# Shaping a minibinder against Stage VI sporulation protein F

A binding site that mixes oily and polar side chains poses a problem of balance: covering a nonpolar group is usually favorable, but stripping water from a polar one is costly unless it finds a new partner. Stage VI sporulation protein F, from Paenibacillaceae, presents such a site, with aliphatic residues and methionines interspersed with serine, threonine and charged residues.

Target sequence: MSKDVLNSIKNKTGKTISPNQVNKLASGVSPSTVSNEAQLRQLIKQVSAMAKVPVSESTINEIVKAVKSSGMNPNNMETLMKMMMKK

Starting minibinder, 72 residues with three helices: EEALEAFLADFRRFVRGVRARARTPRQRFASTFVAGLIYFILFSSLPDVPRRDRERVTRYMDRFFRSLRPPQ

A model of the two together, with the target as the first chain:
Amino acid sequence: MSKDVLNSIKNKTGKTISPNQVNKLASGVSPSTVSNEAQLRQLIKQVSAMAKVPVSESTINEIVKAVKSSGMNPNNMETLMKMMMKK
Amino acid sequence: EEALEAFLADFRRFVRGVRARARTPRQRFASTFVAGLIYFILFSSLPDVPRRDRERVTRYMDRFFRSLRPPQ
């Protein structure tokens, strides 16, 4: 991978994606977002639109597979949210 | 190989910045997750990535998402 490619990524990230935009999308993330494939795909599309990077269905499938294979289960996310809700 | 390491270092720095702005454990987890999606999407949009580099990033992202389990 060339340095020119990395510079393109950094330029796109710096110009298109701000921490505020990340926080806005993150506010909509829930256990159902991670566990529900349809909601995960929707989030991926929202991120793609924010970054102005088109994403193919095969790319979406790869990302979904990586998230599912990571062991990120609804129970783990739900457990954290239950602790927050009890407060 | 050098470029890939720089990409991953930039990703780690971006993640740390996002996590530092998070005020709650839920927000920290969610923003870190979104940051990971952003970089995965950016990497996936690159043309002509060598198979070796693609495999390394895929493994890194898998390990990264595994590390997003709720912290203590």
């Amino acid at each position: 991978m060339s340095k020119d490619v990395l510079n393109s990524i950094k330029n796109k990230t710096g110009k298109t994606i701000s921490p505020n935009q990340v926080n806005k999308l993150a506010s909509g993330v829930s256990p159902s977002t991670v566990s529900n494939e349809a909601q995960l795909r929707q989030l991926i599309k929202q991120v793609s639109a924010m970054a102005k990077v088109p994403v193919s269905e095969s790319t979406i499938n790869e990302i979904v597979k990586a998230v599912k294979s990571s062991g990120m289960n609804p129970n783990n996310m739900e457990t954290l949210m239950k602790m927050m809700m009890k407060k | 190989e050098e470029a890939l390491e720089a990409f991953l270092a930039d990703f780690r720095r971006f993640v740390r910045g996002v996590r530092a702005r998070a005020r709650t454990p839920r927000q920290r987890f969610a923003s870190t997750f979104v940051a990971g999606l952003i970089y995965f999407i950016l990497f996936s949009s690159l043309p002509d990535v060598p198979r070796r580099d693609r495999e390394r990033v895929t493994r890194y992202m898998d390990r990264f998402f595994r590390s997003l389990r709720p912290p203590q």

Each mutant is made from the current lead, the best design so far, and ranked against it. All structures and outcomes come from computational assessment of the interface, not from experiment.

## 1. Leu37Asn

Binder Leu37, in the middle of helix 2, rests against target Leu43. With asparagine there, the mutant ranks far lower than the starting design and is set aside.

No reliable binding arrangement emerges, so new contacts cannot be assigned. Asparagine is close to leucine in size, which suggests that the trouble lies in burying an amide against hydrocarbon.

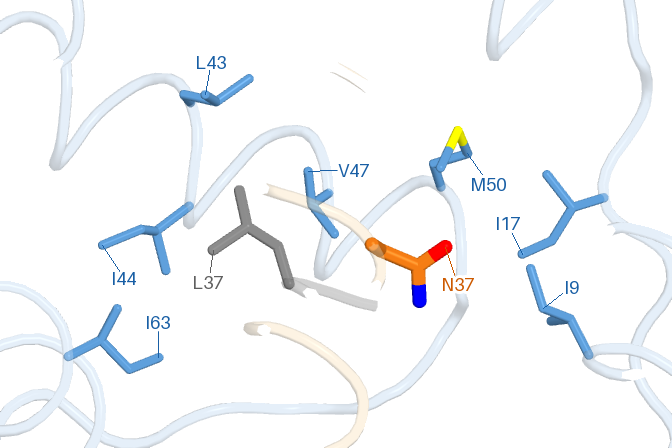
Leu37Asn near target Leu43, Ile44 and Val47, with the old side chain gray, the new one orange and target residues blue. Here and below, any dashes link polar atoms that lie close in one sampled model; the discussion ignores those that don't recur across predictions.

## 2. Ile38Leu and Ser44Leu

On binder helix 2, Ile38 meets target Ile17, Val47 and Met50, while Ser44 grazes target Thr59 and Glu62. This mutant scores above the starting design and becomes the current lead.

Leu38 keeps the same partners, whereas Leu44 settles against target Thr59, Glu62 and Ile63. The added nonpolar coverage at position 44 is a plausible cause, although neither substitution is tested alone.

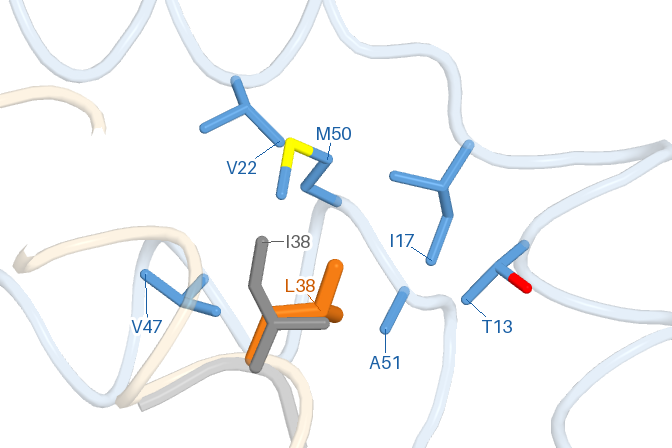
Ile38Leu among target Ile17, Val22, Val47 and Met50.

## 3. Phe65Glu and Arg66Lys

In binder helix 3, Phe65 lies against target Val67 and Met72, and Arg66 against target Ser70. The double substitution ranks lower and is dropped.

Glu65 contacts target Ser69 instead, Lys66 has no lasting partner, and the binder shifts on the target. A carboxylate probably suits the ring's nonpolar patch poorly, though losing the arginine may also matter.

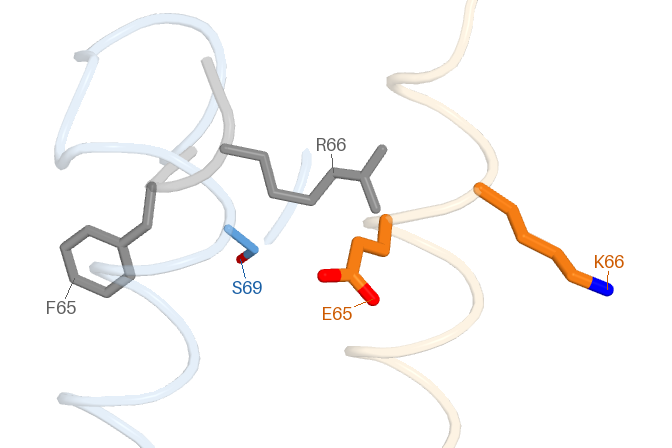
Phe65Glu and Arg66Lys near target Ser69, with the old binder superimposed on the new pose.

## 4. Glu1Ser

Glu1, at the binder's amino terminus, makes no persistent contact with the target. The serine mutant ranks far higher and takes over as the current lead.

Ser1 has no stable partner either, although distant binder Arg69 now touches target Gly71. The substitution removes a negative charge, but the contacts do not explain so large a gain.

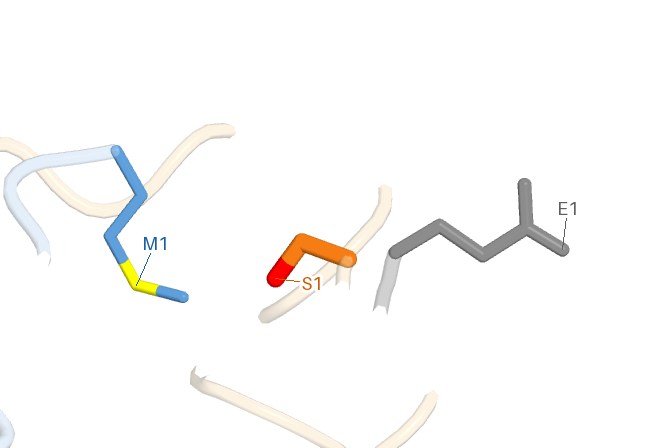
Glu1Ser, shown with target Met1.

## 5. Leu42Glu

Leu42 of binder helix 2 contacts target Ile9 and Thr13. Glutamate leaves the ranking about the same, so leucine stays.

Glu42 only brushes target Lys12, Ala51 and Val53, and binder Leu38 and Phe40 lose some contacts. The position may be exposed enough for a charge to remain hydrated.

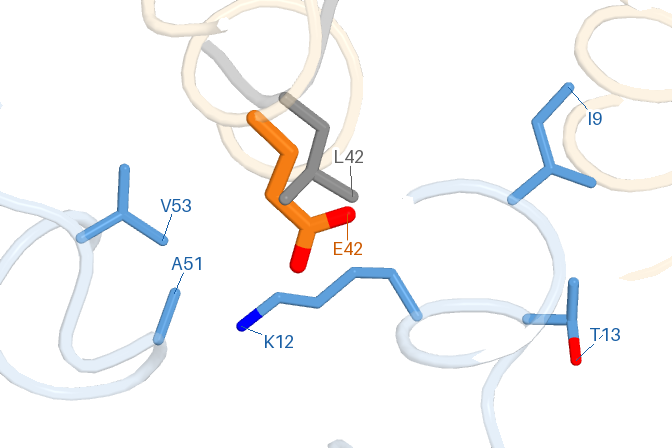
Leu42Glu beside target Ile9, Lys12, Thr13, Ala51 and Val53.

## 6. Ala35Val and Asp62Thr

Ala35 in binder helix 2 just reaches target Val22, and Asp62 in helix 3 skims target Ala66, Ser69 and Ser70. Together the substitutions score above the current lead, and both are carried forward.

Val35 now sits against target Val22 and Thr62 against target Ser70, while binder Asp10 gains a hydrogen bond to target Thr13. Firming up marginal contacts likely helps, but the credit cannot be divided.

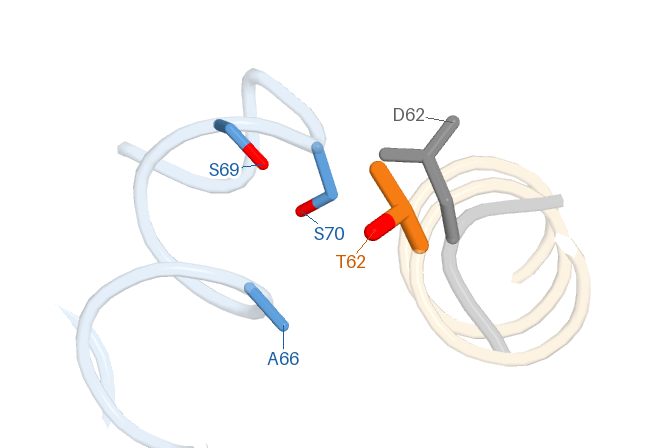
Asp62Thr next to target Ala66, Ser69 and Ser70.

## 7. Phe33Gly and Leu38Asn

On binder helix 2, Phe33 nestles among target Val34, Leu40, Leu43, Val67 and Met72, and Leu38 meets target Ile17, Val47 and Met50. The mutant scores far below the current lead.

Gly33 retains none of the ring's contacts, and Asn38 loses target Met50. An emptied pocket, a helix loosened by glycine and an amide in oily surroundings could each contribute.

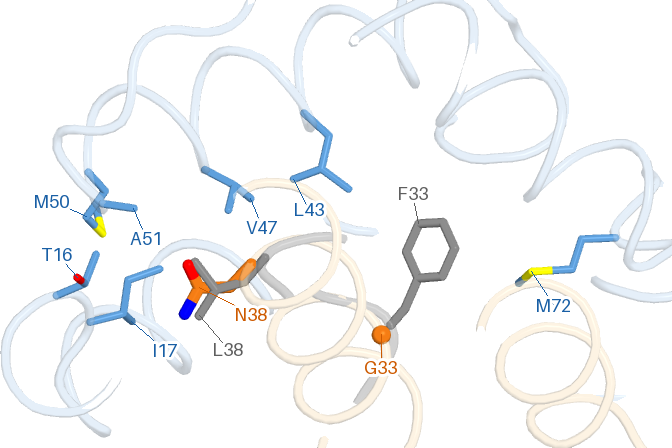
Phe33Gly and Leu38Asn with target Ile17, Leu43, Val47, Met50 and Met72.

## 8. Val18Leu and Phe29Tyr

Val18 in binder helix 1 touches target Pro19, and Phe29 in helix 2 touches target Val34 and Met72. This pair ranks lower, and neither substitution is kept.

Leu18 adds target Val22, while Tyr29 trades the old partners for target Leu80. Binder Ala3, Phe7 and Phe14 each lose a contact. The larger leucine may displace helix 1, or the new hydroxyl may fit poorly.

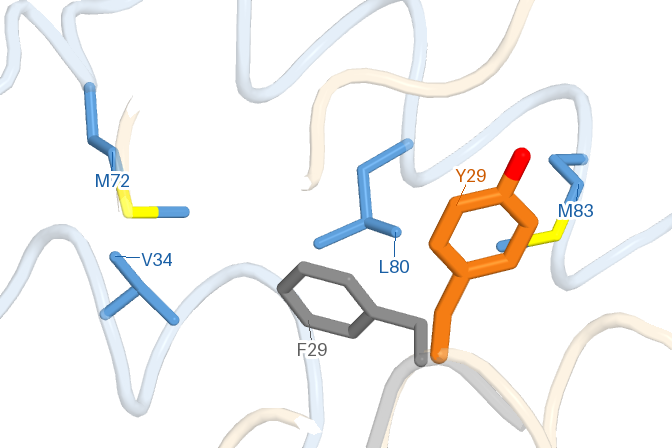
Phe29Tyr amid target Val34, Met72, Leu80 and Met83.

## 9. Arg21Glu and Phe40Trp

Arg21 of binder helix 1 leans on target Pro19, while Phe40 of helix 2 covers target Ile63 and Ala66. The resulting design scores below the current lead.

Glu21 only grazes target Pro19 and Asn23. Trp40 keeps the old ring's partners, but neighboring binder Ile41 loses target Ile44, Ser48 and Ile63. The bulkier indole may prop the helix away, although an effect of the charge reversal cannot be excluded.

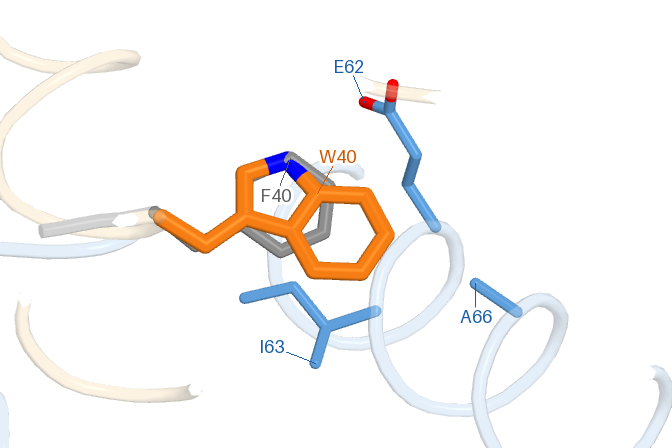
Phe40Trp beside target Glu62, Ile63 and Ala66.

## 10. Gly17Glu

Gly17 in binder helix 1 has no regular partner on the target. The mutant ranks about level with the current lead and is not adopted.

Glu17 makes only glancing contact with target Pro19. Its charge presumably stays in water, where it costs and contributes little.

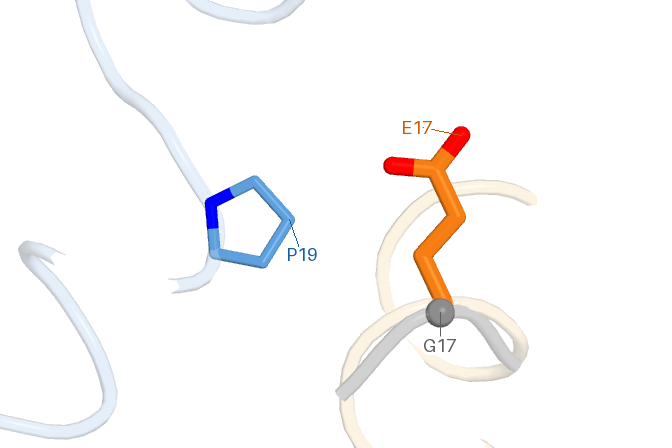
Gly17Glu near target Pro19.

## 11. Ala30Tyr and Leu38Ser

In binder helix 2, Ala30 fits against target Ala26 and Val29, and Leu38 against target Ile17, Val47 and Met50. With both replaced, the design ranks far lower.

Tyr30 keeps alanine's partners and adds target Ser30, but Ser38 scarcely reaches the patch that leucine covered. As in mutant 7, a polar residue at position 38 accompanies a large fall, suggesting a need for nonpolar bulk. Crowding by tyrosine may share the blame.

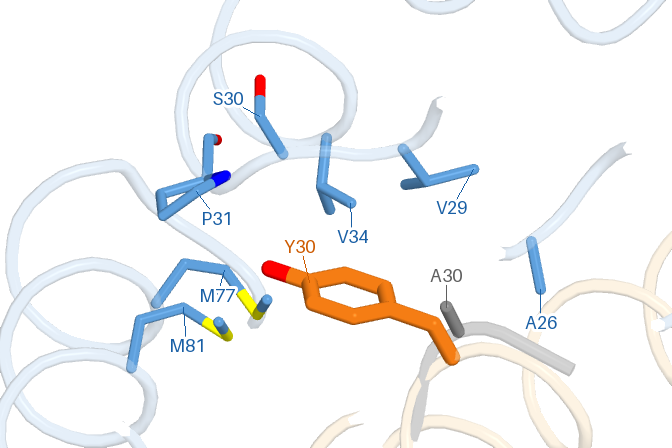
Ala30Tyr with target Ala26, Val29, Ser30 and Val34.

## 12. Asp10His and Leu46Tyr

Asp10 in binder helix 1 contacts target Lys10 and hydrogen-bonds to target Thr13. Binder Leu46, in the loop after helix 2, touches target Met1, Val5 and Ile9. The ranking hardly moves, and the current lead stands.

His10 keeps the lysine contact but loses the hydrogen bond. Tyr46 exchanges target Met1 for target Ser8, with which it forms a hydrogen bond. Gains and losses may cancel, or both positions may be permissive.

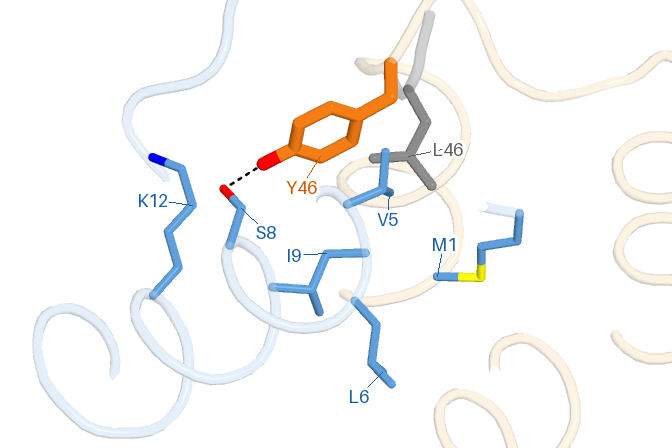
Leu46Tyr alongside target Met1, Val5, Ser8 and Ile9.

## 13. Phe43Asn and Leu68Phe

Phe43 in binder helix 2 lightly touches target Met1, and Leu68 in helix 3 rests on target Met72. This mutant scores below the current lead.

Phe68 retains its methionine partner, Asn43 has none, and binder Asp10 and Tyr39 lose their hydrogen bonds to target Thr13. Local contacts explain little here; Phe43 may help support the binder's own fold.

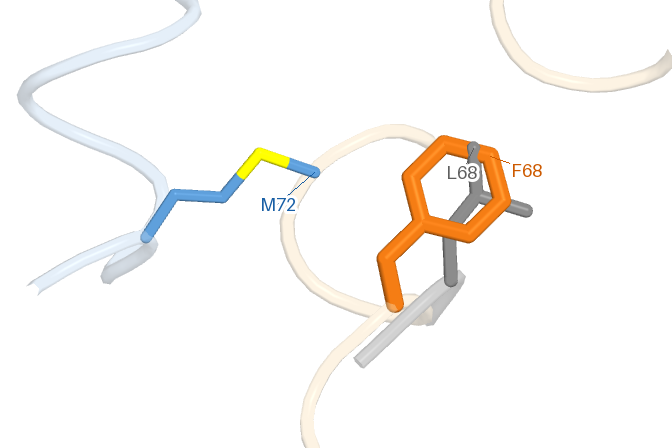
Leu68Phe next to target Met72.

## 14. Phe29His

Binder Phe29, early in helix 2, lies against target Val34 and Met72. Histidine scores about the same, and phenylalanine is retained.

His29 gives up both contacts and merely brushes target Leu80 and Met84. Those original contacts therefore seem dispensable, so their loss alone is unlikely to explain mutant 8.

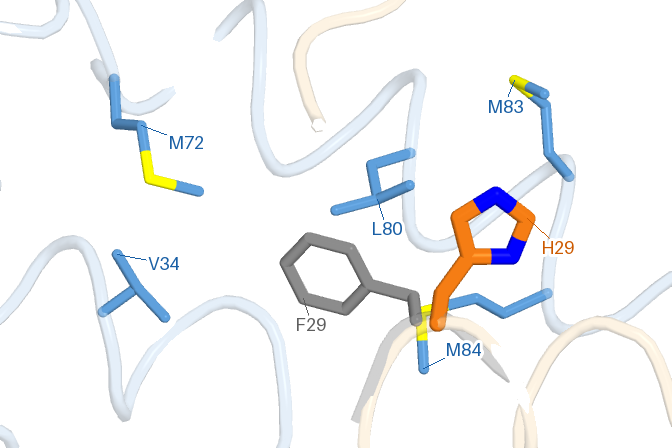
Phe29His among target Val34, Met72, Leu80 and Met84.

## 15. Ser31Trp and Leu44Asn

Along binder helix 2, Ser31 skims target Val22, Asn23 and Ala26, while Leu44 covers target Thr59 and Ile63. The combination ranks lower and is set aside.

Trp31 presses against target Asn23 and Ala26, but Asn44 keeps only target Thr59. Losing target Ile63 mirrors the gain in mutant 2 and points to a preference for leucine, though the bulky tryptophan may also interfere.

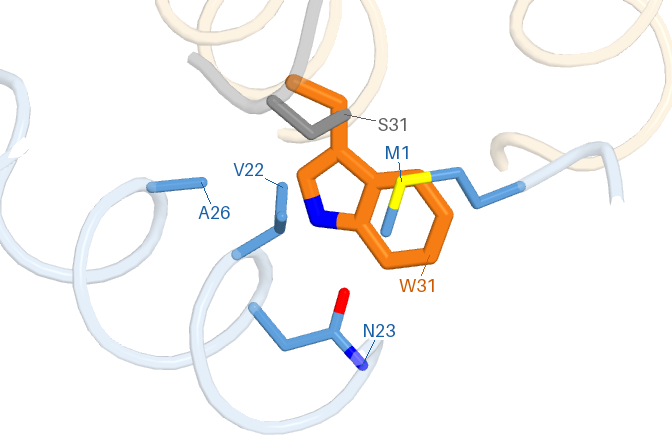
Ser31Trp beside target Val22, Asn23 and Ala26.

## 16. Phe14Gln and Tyr39Val

Phe14 of binder helix 1 spans target Thr13, Ile17, Pro19 and Val22. Tyr39 of helix 2 rests on target Thr13 and hydrogen-bonds to it. Without these rings, the mutant scores far below the current lead.

Gln14 just reaches target Lys15, and Val39 makes no lasting contact. Uncovering the surface around target Thr13 and Ile17 is the likely cost, with each substitution's share unknown.

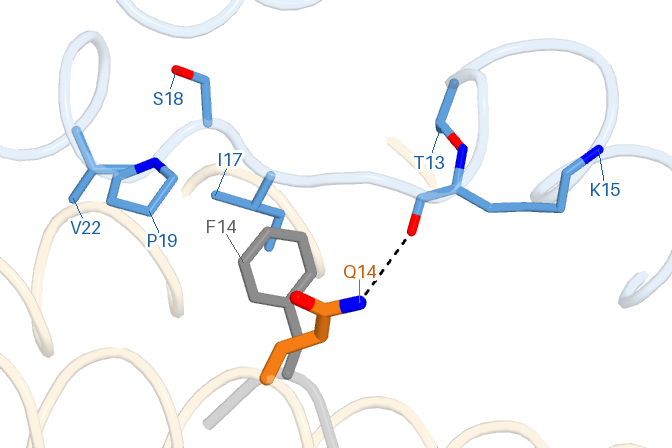
Phe14Gln with target Thr13, Lys15, Ile17, Pro19 and Val22.

## 17. Arg54Lys

Arg54 in binder helix 3 forms a salt bridge with target Glu62. The lysine mutant ranks roughly level, leaving the current lead in place.

Lys54 preserves the bridge, so either positive group appears to serve. Whether the bridge itself is needed remains untested.

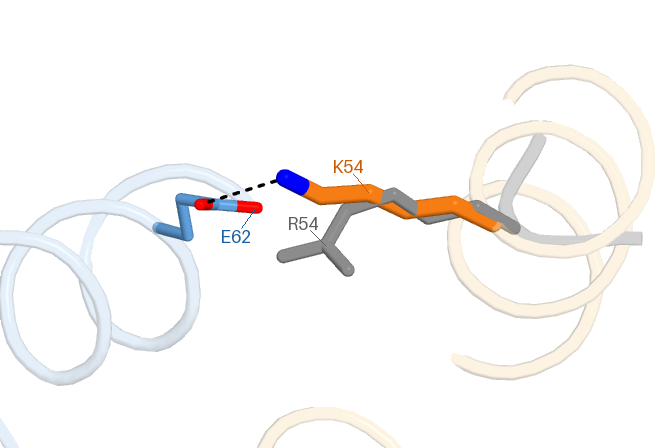
Arg54Lys opposite target Glu62.

## 18. Arg26Glu

Binder Arg26, near the start of helix 2, donates a hydrogen bond to the backbone of target Val29. Reversing the charge leaves the ranking essentially unchanged, and arginine stays.

Glu26 finds no stable partner. The lost bond is probably worth little because water can replace it at the edge of the interface.

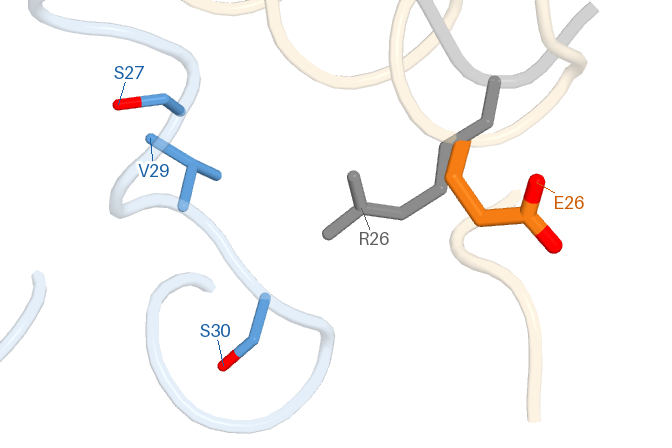
Arg26Glu near target Ser27, Val29 and Ser30.

## 19. Tyr39Thr and Ile41Tyr

In binder helix 2, Tyr39 contacts and hydrogen-bonds to target Thr13, while Ile41 sits among target Ile44, Val47, Ser48, Val53, Val55 and Ile63. The mutant ranks lower than the current lead.

Tyr41 keeps most of these neighbors and adds hydrogen bonds to the backbone of target Pro54 and Ser56. However, binder Thr39, Asp10 and Phe14 all lack the former interactions with target Thr13. That loss, or strain from the larger residue at position 41, may outweigh the new bonds.

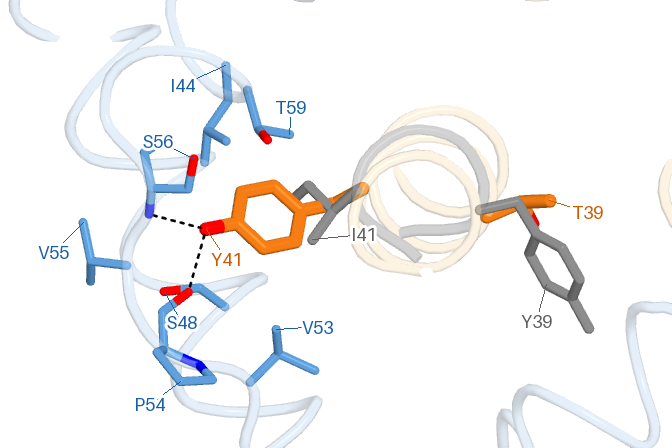
Ile41Tyr and Tyr39Thr with target Ile44, Ser48, Val53, Pro54 and Ser56.

## What the target wants from a binder

The best design overall is mutant 6, which carries Glu1Ser, Ala35Val, Ile38Leu, Ser44Leu and Asp62Thr. It ranks far higher than the starting design, and its interface is predicted with confidence.

Final sequence: SEALEAFLADFRRFVRGVRARARTPRQRFASTFVVGLLYFILFLSLPDVPRRDRERVTRYMTRFFRSLRPPQ

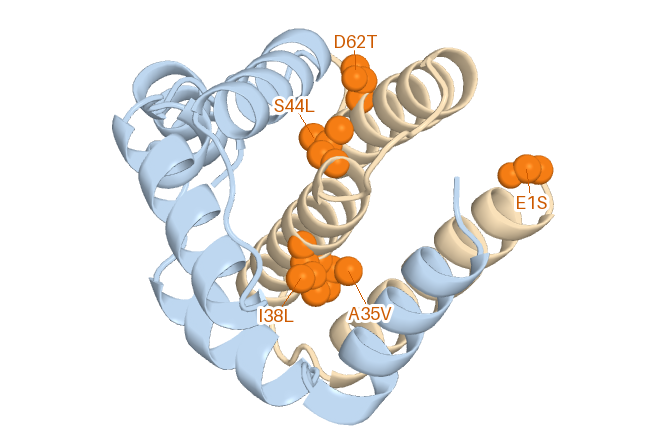
The whole final complex, with the target pale blue, the binder pale orange and side chains that differ from the start as orange spheres.

The predictions favor a continuous nonpolar face on binder helix 2. Leu37, against target Leu43, Ile44 and Val47, has the most direct support. Paired substitutions suggest keeping an aromatic ring at binder position 33 and aliphatic side chains at 38, 41 and 44. On the flanks, they favor binder Phe14 and Tyr39 around target Thr13, and binder Phe65 against target Val67. Binder Val35 and Thr62 are favored together, and serine is strongly preferred to glutamate at position 1, for reasons the contacts leave open.

Binder positions 17, 26 and 42 each accept glutamate, 29 accepts histidine and 54 accepts lysine, with little predicted effect. The predictions argue against small or polar replacements in the nonpolar center, and for caution with larger rings at binder positions 30, 31, 40 and 41, since new contacts do not reliably repay the packing lost elsewhere.